Scientist: The target is a PCRF domain-containing protein from Lactobacillales: MDKILEQLDGLLDRYEELQELMSDPEVISDTKRYLALSKEEGGMRDVVAAYKKYKQVLSDIKESEEVLRESKDDD

The starting antibody Fv, with heavy (HC) and light (LC) chains each numbered sequentially, is: VH: EVQLVESGGGLVQPGGSLRLSCAASGFIILFNLMHWVRQAPGKGLEWVASIRVLSRDTYYADSVKGRFTISADTSKNTAYLQMNSLRAEDTAVYYCARDGYFALGYWGQGTLVTVSS VL: DIQMTQSPSSLSASVGDRVTITCRASQRGHRYSRFAWYQQKPGKAPKLLIYSTSNLQSGVPSRFSGSRSGTDFTLTISSLQPEDFATYYCQQRDYDLIVTFGQGTKVEIK

A model of the two together, with the target as the first chain:
């Protein structure tokens, strides 16, 4: 599961690049390229949002497990 | 393990058509770029086409635009290259490659396409 | 489009030599352009060595390294081994995902 989903790390990195590219004046001035990047960003948006939420849930679970281990300390 | 297996190469006359397949295993093509790269006998590597599978957006080298079409079938985890109006200069070994957005990290063994009268 | 000019086109070297291959881009790419090096042996598919200019691909020996100075990209083999006799290709991918390969450098045994 985790190794399959690690394939999404490249997609996440590309999405962040797209956000920066779409604010770059050199890119914005090329309307054709900007529209293509905007279409790419839109096509990734839902998958990226789902992956970020999944990673947050995993982080929350790990944090809760750490709290439980600490609460079992009798001393 | 990641594997890519190309098939569909062969001998074809100029003006003819072939369809190449790239069957993928060990990863899901949906979240990747898939590329076709060719190599004429004794020559270097030449990029041919790419597909961003999630959005189905496609990119082509100028030498093949209008003649070649890259596509993907996610239910079969397979990329395709439809080659029409073939010319002698299209003779090459055709590789498919997986790109997780950094580089062409995994390559198939290639399939030979020969365009000859 | 950015053209990649690779030099030398071929070289002869002995086992243990330090080997340097250079690839020059015709112009500076955007900061999100990606640059890579590949090794290809006769009858085999290319193999990724270096991605993102200087990152070593998993399973590649540490004698391989990549670097950049301006528009010049360099692959270095610090101590050439018998299995390193091959053809090497540089490759750039623009931020709009267009791919360009250098013409190759053949490394031969002296």
């Amino acid at each position: 599961m985790d190794k399959i989903l690690e394939q999404l790390d490249g997609l996440l990195d590309r999405y962040e690049e797209l956000q920066e590219l779409m604010s770059d004046p050199e890119v914005i001035s090329d309307t054709k390229r900007y529209l293509a990047l905007s279409k790419e960003e839109g096509g990734m948006r839902d998958v990226v949002a789902a992956y970020k939420k999944y990673k947050q849930v995993l982080s929350d679970i790990k944090e809760s497990e750490e709290v439980l281990r600490e609460s079992k300390d009798d001393d | 393990e990641v594997q890519l297996v190309e098939s569909g190469g062969g001998l074809v006359q100029p003006g003819g058509s072939l369809r190449l397949s790239c069957a993928a295993s060990g990863f899901i093509i949906l979240f990747n770029l898939m590329h076709w790269v060719r190599q004429a006998p004794g020559k270097g590597l030449e990029w041919v086409a790419s597909i961003r599978v999630l959005s189905r957006d496609t990119y082509y080298a100028d030498s093949v635009k209008g003649r070649f079409t890259i596509s993907a079938d996610t239910s079969k985890n397979t990329a395709y290259l439809q080659m029409n109006s073939l010319r002698a200069e299209d003779t090459a070994v055709y590789y498919c490659a997986r790109d997780g957005y950094f580089a062409l990290g995994y390559w198939g063994q290639g399939t030979l396409v020969t365009v000859s009268s | 489009d950015i053209q990649m000019t690779q030099s030398p086109s071929s070289l002869s070297a002995s086992v243990g030599d330090r080997v340097t291959i250079t690839c020059r881009a015709s112009q500076r790419g955007h900061r999100y352009s990606r640059f890579a090096w590949y090794q290809q042996k006769p009858g085999k598919a290319p193999k990724l060595l270096i991605y993102s200019t200087s990152n070593l691909q998993s399973g590649v020996p540490s004698r391989f390294s990549g670097s950049r100075s301006g528009t010049d990209f360099t692959l270095t083999i610090s101590s050439l081994q018998p299995e390193d006799f091959a053809t090497y290709y540089c490759q750039q991918r623009d931020y709009d995902l267009i791919v360009t390969f250098g013409q190759g450098t053949k490394v031969e045994i002296k």

Colleague: All structures and binding effects here are inferred by computation, not measured.

Scientist: The first trial is HC I29L + HC F102N. HC I29 has no lasting contact, while HC F102 rests against target G10 and D13. Would this variant be preferred over the start, our baseline?

Colleague: No, neither is predicted to bind better, so the baseline stays. Neither new residue holds a contact, and HC Y101 leaves target M44. The phenylalanine ring appears dispensable.

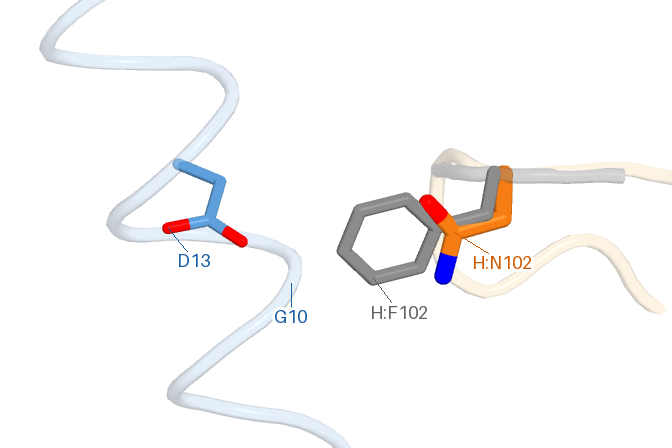
HC F102N beside target G10 and D13, with the old side chain gray, the new one orange and target residues blue. The close-ups each come from a single predicted structure, whose polar contacts are dashed; the text counts only contacts that most of the models share.

Scientist: HC F31 touches target L8 and V47. LC Y32 meets target E17, E20 and L21, hydrogen-bonding to E20. LC Y95 meets target L21, V27, R33 and L37, with a hydrogen bond to R33 and a backbone one to R14. If HC F31L + LC Y32W + LC Y95W were the only difference, would binding remain the same?

Colleague: No, it is predicted to decrease. The variant has no reliable placement. Two bulky tryptophans might crowd the site and forfeit the tyrosine hydroxyls' bonding, but no swap is isolated.

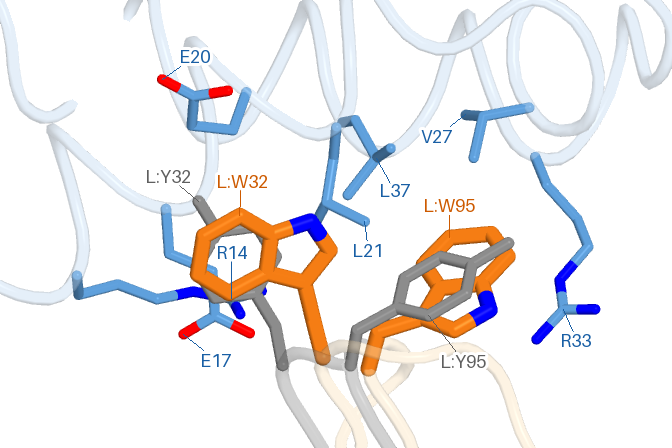
LC Y95W and LC Y32W with target R14, E17, E20, L21, V27, R33 and L37.

Scientist: HC L54 lies against target M44 and V47, and HC G100 grazes target G10. Does HC L54I + HC G100A enhance affinity?

Colleague: No, predicted affinity is greatly diminished, and the binding geometry is uncertain. Isoleucine keeps leucine's size and greasiness, so perhaps CDR-H3 needs glycine's flexibility or lacks room for a methyl group.

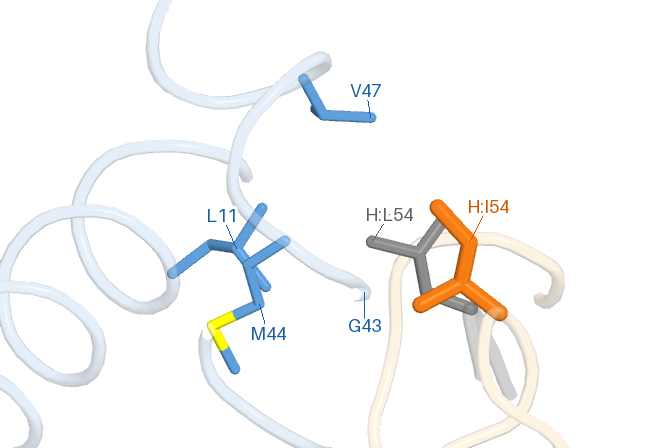
HC L54I, overlaid on the baseline's pose, with target L11, G43, M44 and V47.

Scientist: LC H30 touches target L21 and hydrogen-bonds to D24; HC F31 and LC Y95 sit as before. Briefly, HC F31L + LC H30Q + LC Y95P and binding?

Colleague: The swaps are predicted to impair it, so the start remains our baseline. Removing three contacting rings at once may cost too much, though there is no dependable structure to confirm that.

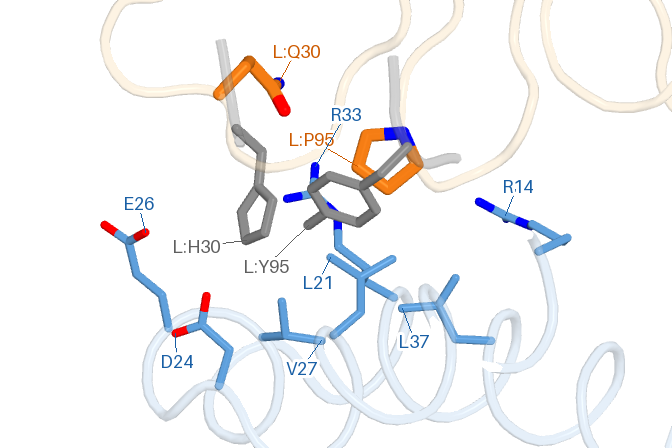
LC Y95P and LC H30Q with target residues including R14, L21, D24 and R33.

Scientist: HC L54 still contacts target M44 and V47, and HC F102 target G10 and D13. How does predicted affinity change with HC L54I + HC F102N?

Colleague: It rises, making this the baseline. HC I54 lies against target E40, G43 and M44, while HC N102 holds no contact. HC F31 gains target L11, and HC Y101 trades target G10 and L11 for a hydrogen bond to E40. LC Y95 loses its backbone bond. Isoleucine, branching nearer the backbone, may suit the shallow surface at target G43. The result also casts suspicion on HC G100A earlier.

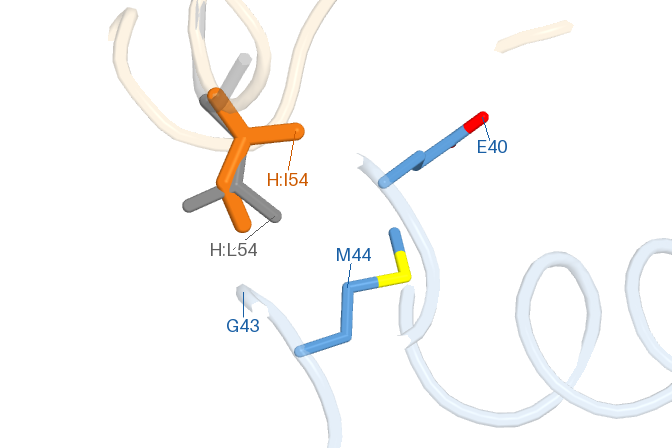
HC L54I with target E40, G43 and M44, the earlier binder overlaid on the variant's pose.

Scientist: HC Y101 now touches target R14 and bonds to E40. LC H30 meets target D24 and V27, and LC Y32 target E17, E20 and L21. Would HC Y101N + LC H30S + LC Y32G help or hurt?

Colleague: Hurt badly, by the prediction. No trustworthy arrangement emerges; plausibly, these smaller residues cannot cover the surface the rings did.

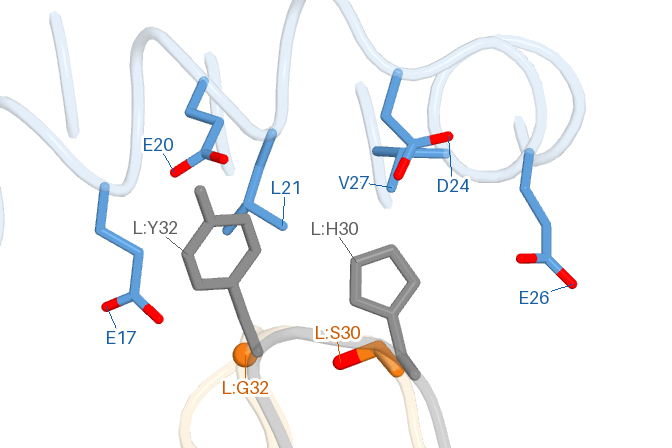
LC Y32G and LC H30S with target E17, E20, L21, D24, E26 and V27.

Scientist: HC F31 touches target L11 and V47. LC Y95 touches target L21 and V27 and bonds to R33. Would HC F31L + LC Y95L be preferred over the baseline?

Colleague: No, the baseline is predicted to bind better. The antibody shifts: HC L31 meets target I4, Q7 and L8, and LC L95 meets target L21, R33 and L37, with a backbone bond to R14. Other contacts form, including a salt bridge from HC R98 to target D2, but HC Y101 loses its bond to target E40 and LC D94 its bridge to target R33. Those losses may outweigh the gains here.

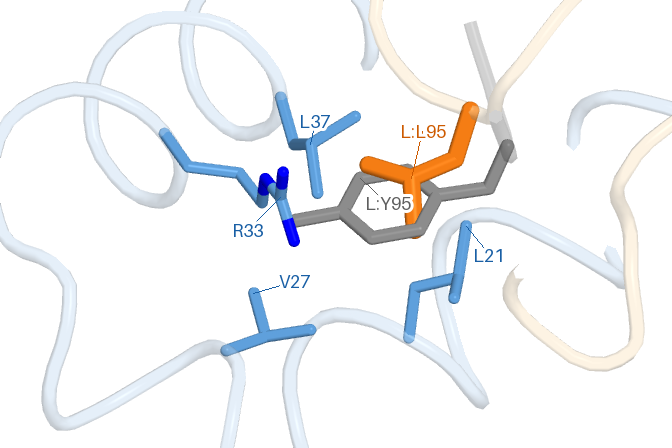
LC Y95L with target L21, V27, R33 and L37.

Scientist: Take HC F31A + HC Y101N + LC L97V. The old residues touch target L11 and V47, R14 and E40, and R33, respectively. With only those differences, would binding remain the same?

Colleague: No, it is expected to decrease sharply, and the contacts are unresolved. All three side chains shrink, which probably leaves gaps. HC Y101N now features in two steep drops, though never alone.

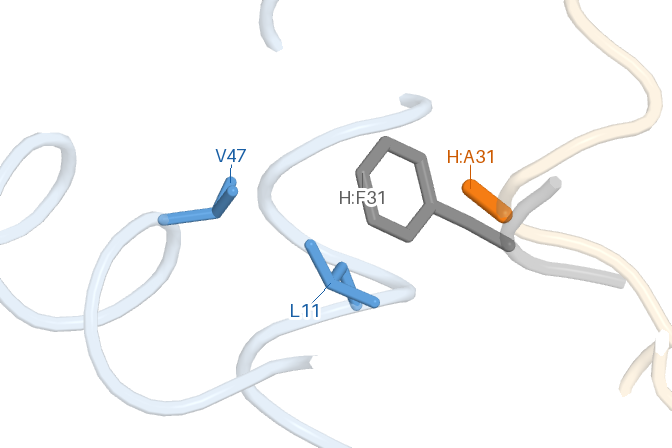
HC F31A, overlaid on the baseline's pose, with target L11 and V47.

Scientist: HC I54 covers target E40, G43 and M44, HC R98 brushes target Q7, and LC Y95 meets target L21, V27 and R33. Does HC I54F + HC R98G + LC Y95R enhance affinity?

Colleague: No, computed affinity is much diminished. Without a reliable complex I can only infer causes: arginine may repel target R33, phenylalanine may be too bulky, and glycine may loosen CDR-H3.

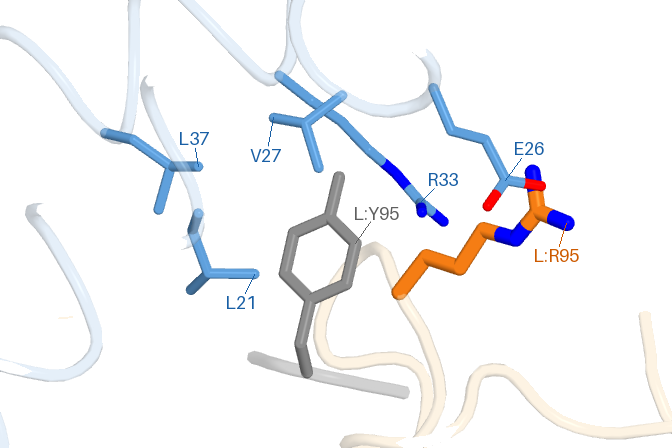
LC Y95R, overlaid on the baseline's pose, with target L21, E26, V27, R33 and L37.

Scientist: HC R56 has no stable contact, and LC D94 forms a salt bridge with target R33. Briefly, HC R56G + LC D94T and binding?

Colleague: Impaired, in the prediction, with the placement in doubt. Neutral threonine cannot keep that charge pair, which may matter in this baseline.

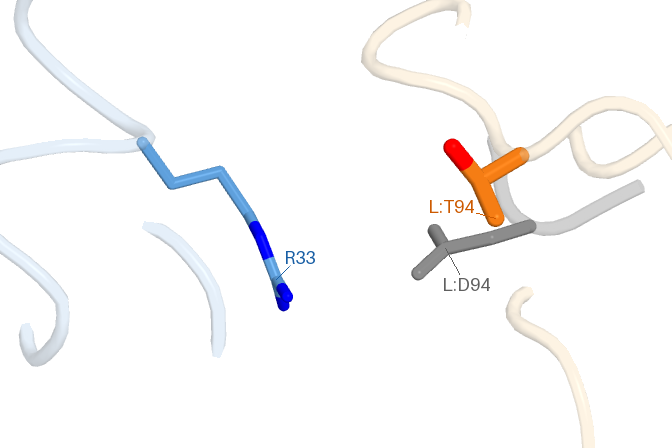
LC D94T with target R33.

Scientist: HC D57 touches target A36 and forms a salt bridge with K39. HC R56 is still free, and LC Y95 still meets target L21, V27 and R33. Describe the change in predicted affinity from HC R56G + HC D57S + LC Y95L.

Colleague: It rises, and all three swaps join the baseline. HC G56 and HC S57 only skim the target around K39. LC L95 meets target L21, R33 and L37 and restores the backbone bond to R14. HC N32 bonds to target Q7, HC R52 gains target M44, and HC I54 target V47. The HC Y101 bond and LC D94 bridge disappear again, so neither is essential. Since LC Y95L also appears in a losing variant, smaller CDR-H2 residues may help by letting that loop settle.

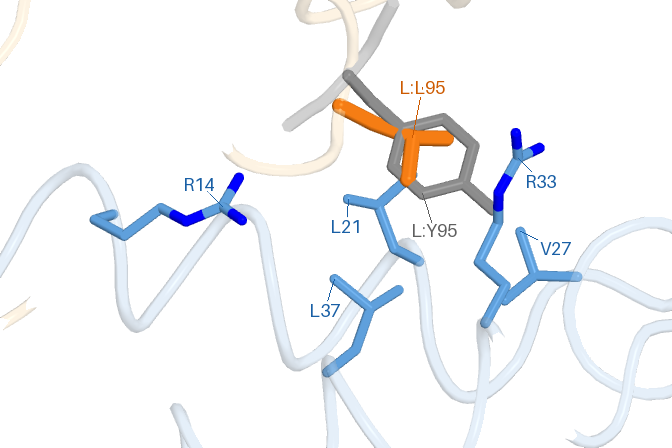
LC Y95L with target R14, L21, V27, R33 and L37.

Scientist: HC I54 now touches target L11, G43, M44 and V47. HC Y101 spans target G10, D13, R14 and E17, bonding to E17. LC L95 sits as just described. Would HC I54H + HC Y101Q + LC L95I help or hurt?

Colleague: Hurt, as modelled. HC H54 keeps only target L11 and M44, HC Q101 holds no contact, and LC I95 loses target L37. The LC D94 bridge returns, but HC R52 and HC S55 no longer press against target E40. Thinner packing is the likely cost.

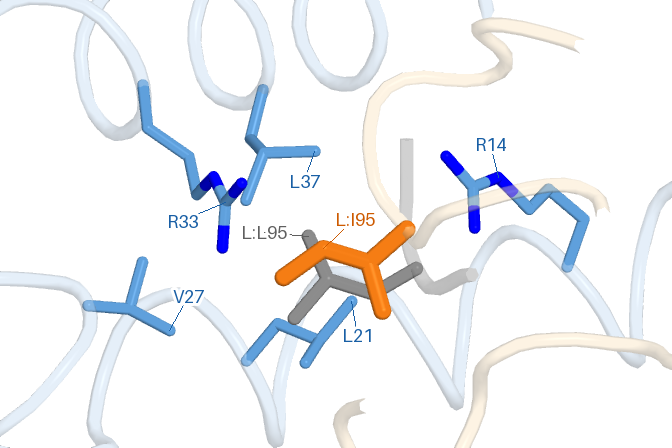
LC L95I with target R14, L21, V27, R33 and L37.

Scientist: HC F31 rests on target L8 and L11, and LC L95 on target L21, R33 and L37. Would HC F31L + LC L95P be preferred over the baseline?

Colleague: Yes, it is predicted to bind far better and becomes the baseline. HC L31 meets target Q7, L8 and L11. LC P95 keeps target L21 and the backbone bond to R14. HC Y59 gains a hydrogen bond to target E40, and LC D96 reaches target R33. Proline may hold CDR-L3 in a useful shape. The same leucine and proline fare worse alongside LC H30Q on the starting design, so their surroundings seem to matter.

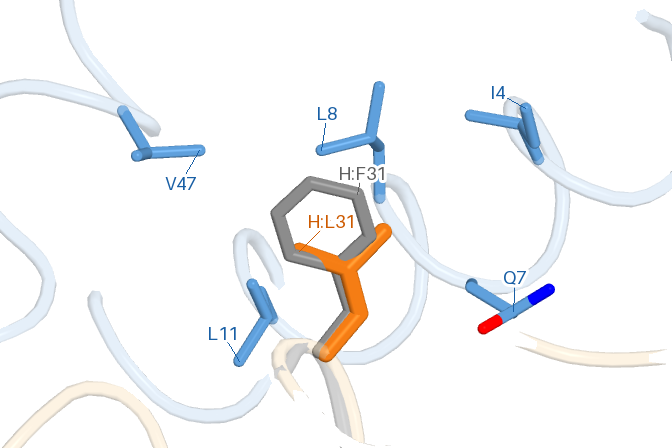
HC F31L with target I4, Q7, L8, L11 and V47.

Scientist: LC Y32 touches target E17, E20 and L21, bonding to E20; LC V99 has no regular partner. With only LC Y32D + LC V99Y changed, would binding remain the same?

Colleague: Yes, predicted binding is about the same, and the baseline stays. LC D32 merely grazes target E17, LC Y99 holds no contact, and HC Y101 loses several. LC R93 gains a salt bridge to target E17, which may compensate, though it also nears the positive target R14.

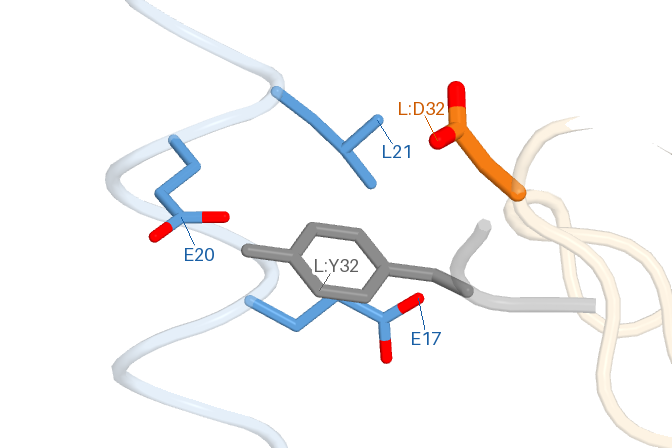
LC Y32D with target E17, E20 and L21.

Scientist: HC F27 brushes target Q7, and HC G56 target K39. Does HC F27A + HC G56L enhance affinity?

Colleague: No, predicted affinity is diminished. Both contacts stay marginal, so they do not explain it. The swaps might disturb the loops' own shapes.

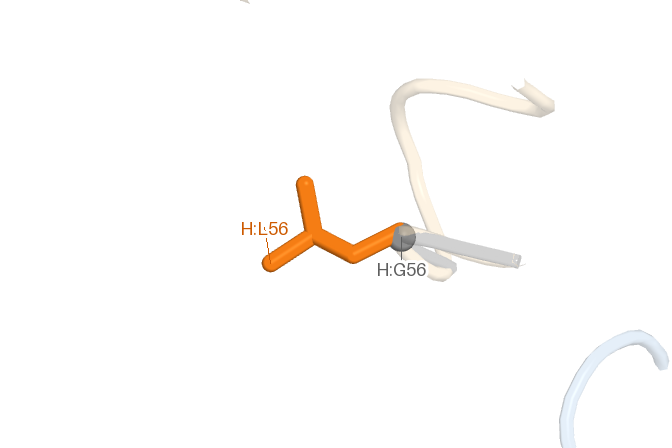
HC G56L, with no target residue close enough to draw.

Scientist: Which design is best overall?

Colleague: The one carrying HC F31L + HC L54I + HC R56G + HC D57S + HC F102N + LC Y95P. It has a confidently modelled interface and is predicted to bind far better than the start: VH: EVQLVESGGGLVQPGGSLRLSCAASGFIILLNLMHWVRQAPGKGLEWVASIRVISGSTYYADSVKGRFTISADTSKNTAYLQMNSLRAEDTAVYYCARDGYNALGYWGQGTLVTVSS VL: DIQMTQSPSSLSASVGDRVTITCRASQRGHRYSRFAWYQQKPGKAPKLLIYSTSNLQSGVPSRFSGSRSGTDFTLTISSLQPEDFATYYCQQRDPDLIVTFGQGTKVEIK

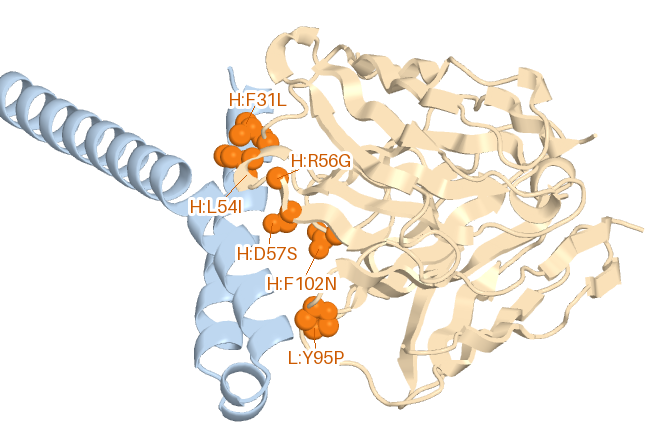
The final complex, target pale blue and binder pale orange, with side chains that differ from the start as orange spheres.

Scientist: What does this target want from a binder?

Colleague: The predictions favor medium-sized aliphatic side chains on its greasy helical surface: HC L31 against target L8 and L11, and HC I54 against target G43, M44 and V47. They favor small residues at HC 56 and 57, tyrosine at HC 101 along target G10, D13 and E17, and, in this setting, proline at LC 95 beside target R14 and L21.

Complementary charges surround these contacts: HC R52 pairs with target E40, LC R31 with target E20, LC R34 with target E17, and LC D96 with target R33, though no trial tests those pairs. The rings at HC 102 and LC 32 look replaceable.

The predictions disfavor combinations that shrink HC Y101, enlarge HC G100 or HC G56, put an aromatic ring at HC 54, or place tryptophan or arginine at LC 95. Every trial combines swaps, so these preferences are inferences, and a swap that loses in one setting can belong to a winner in another.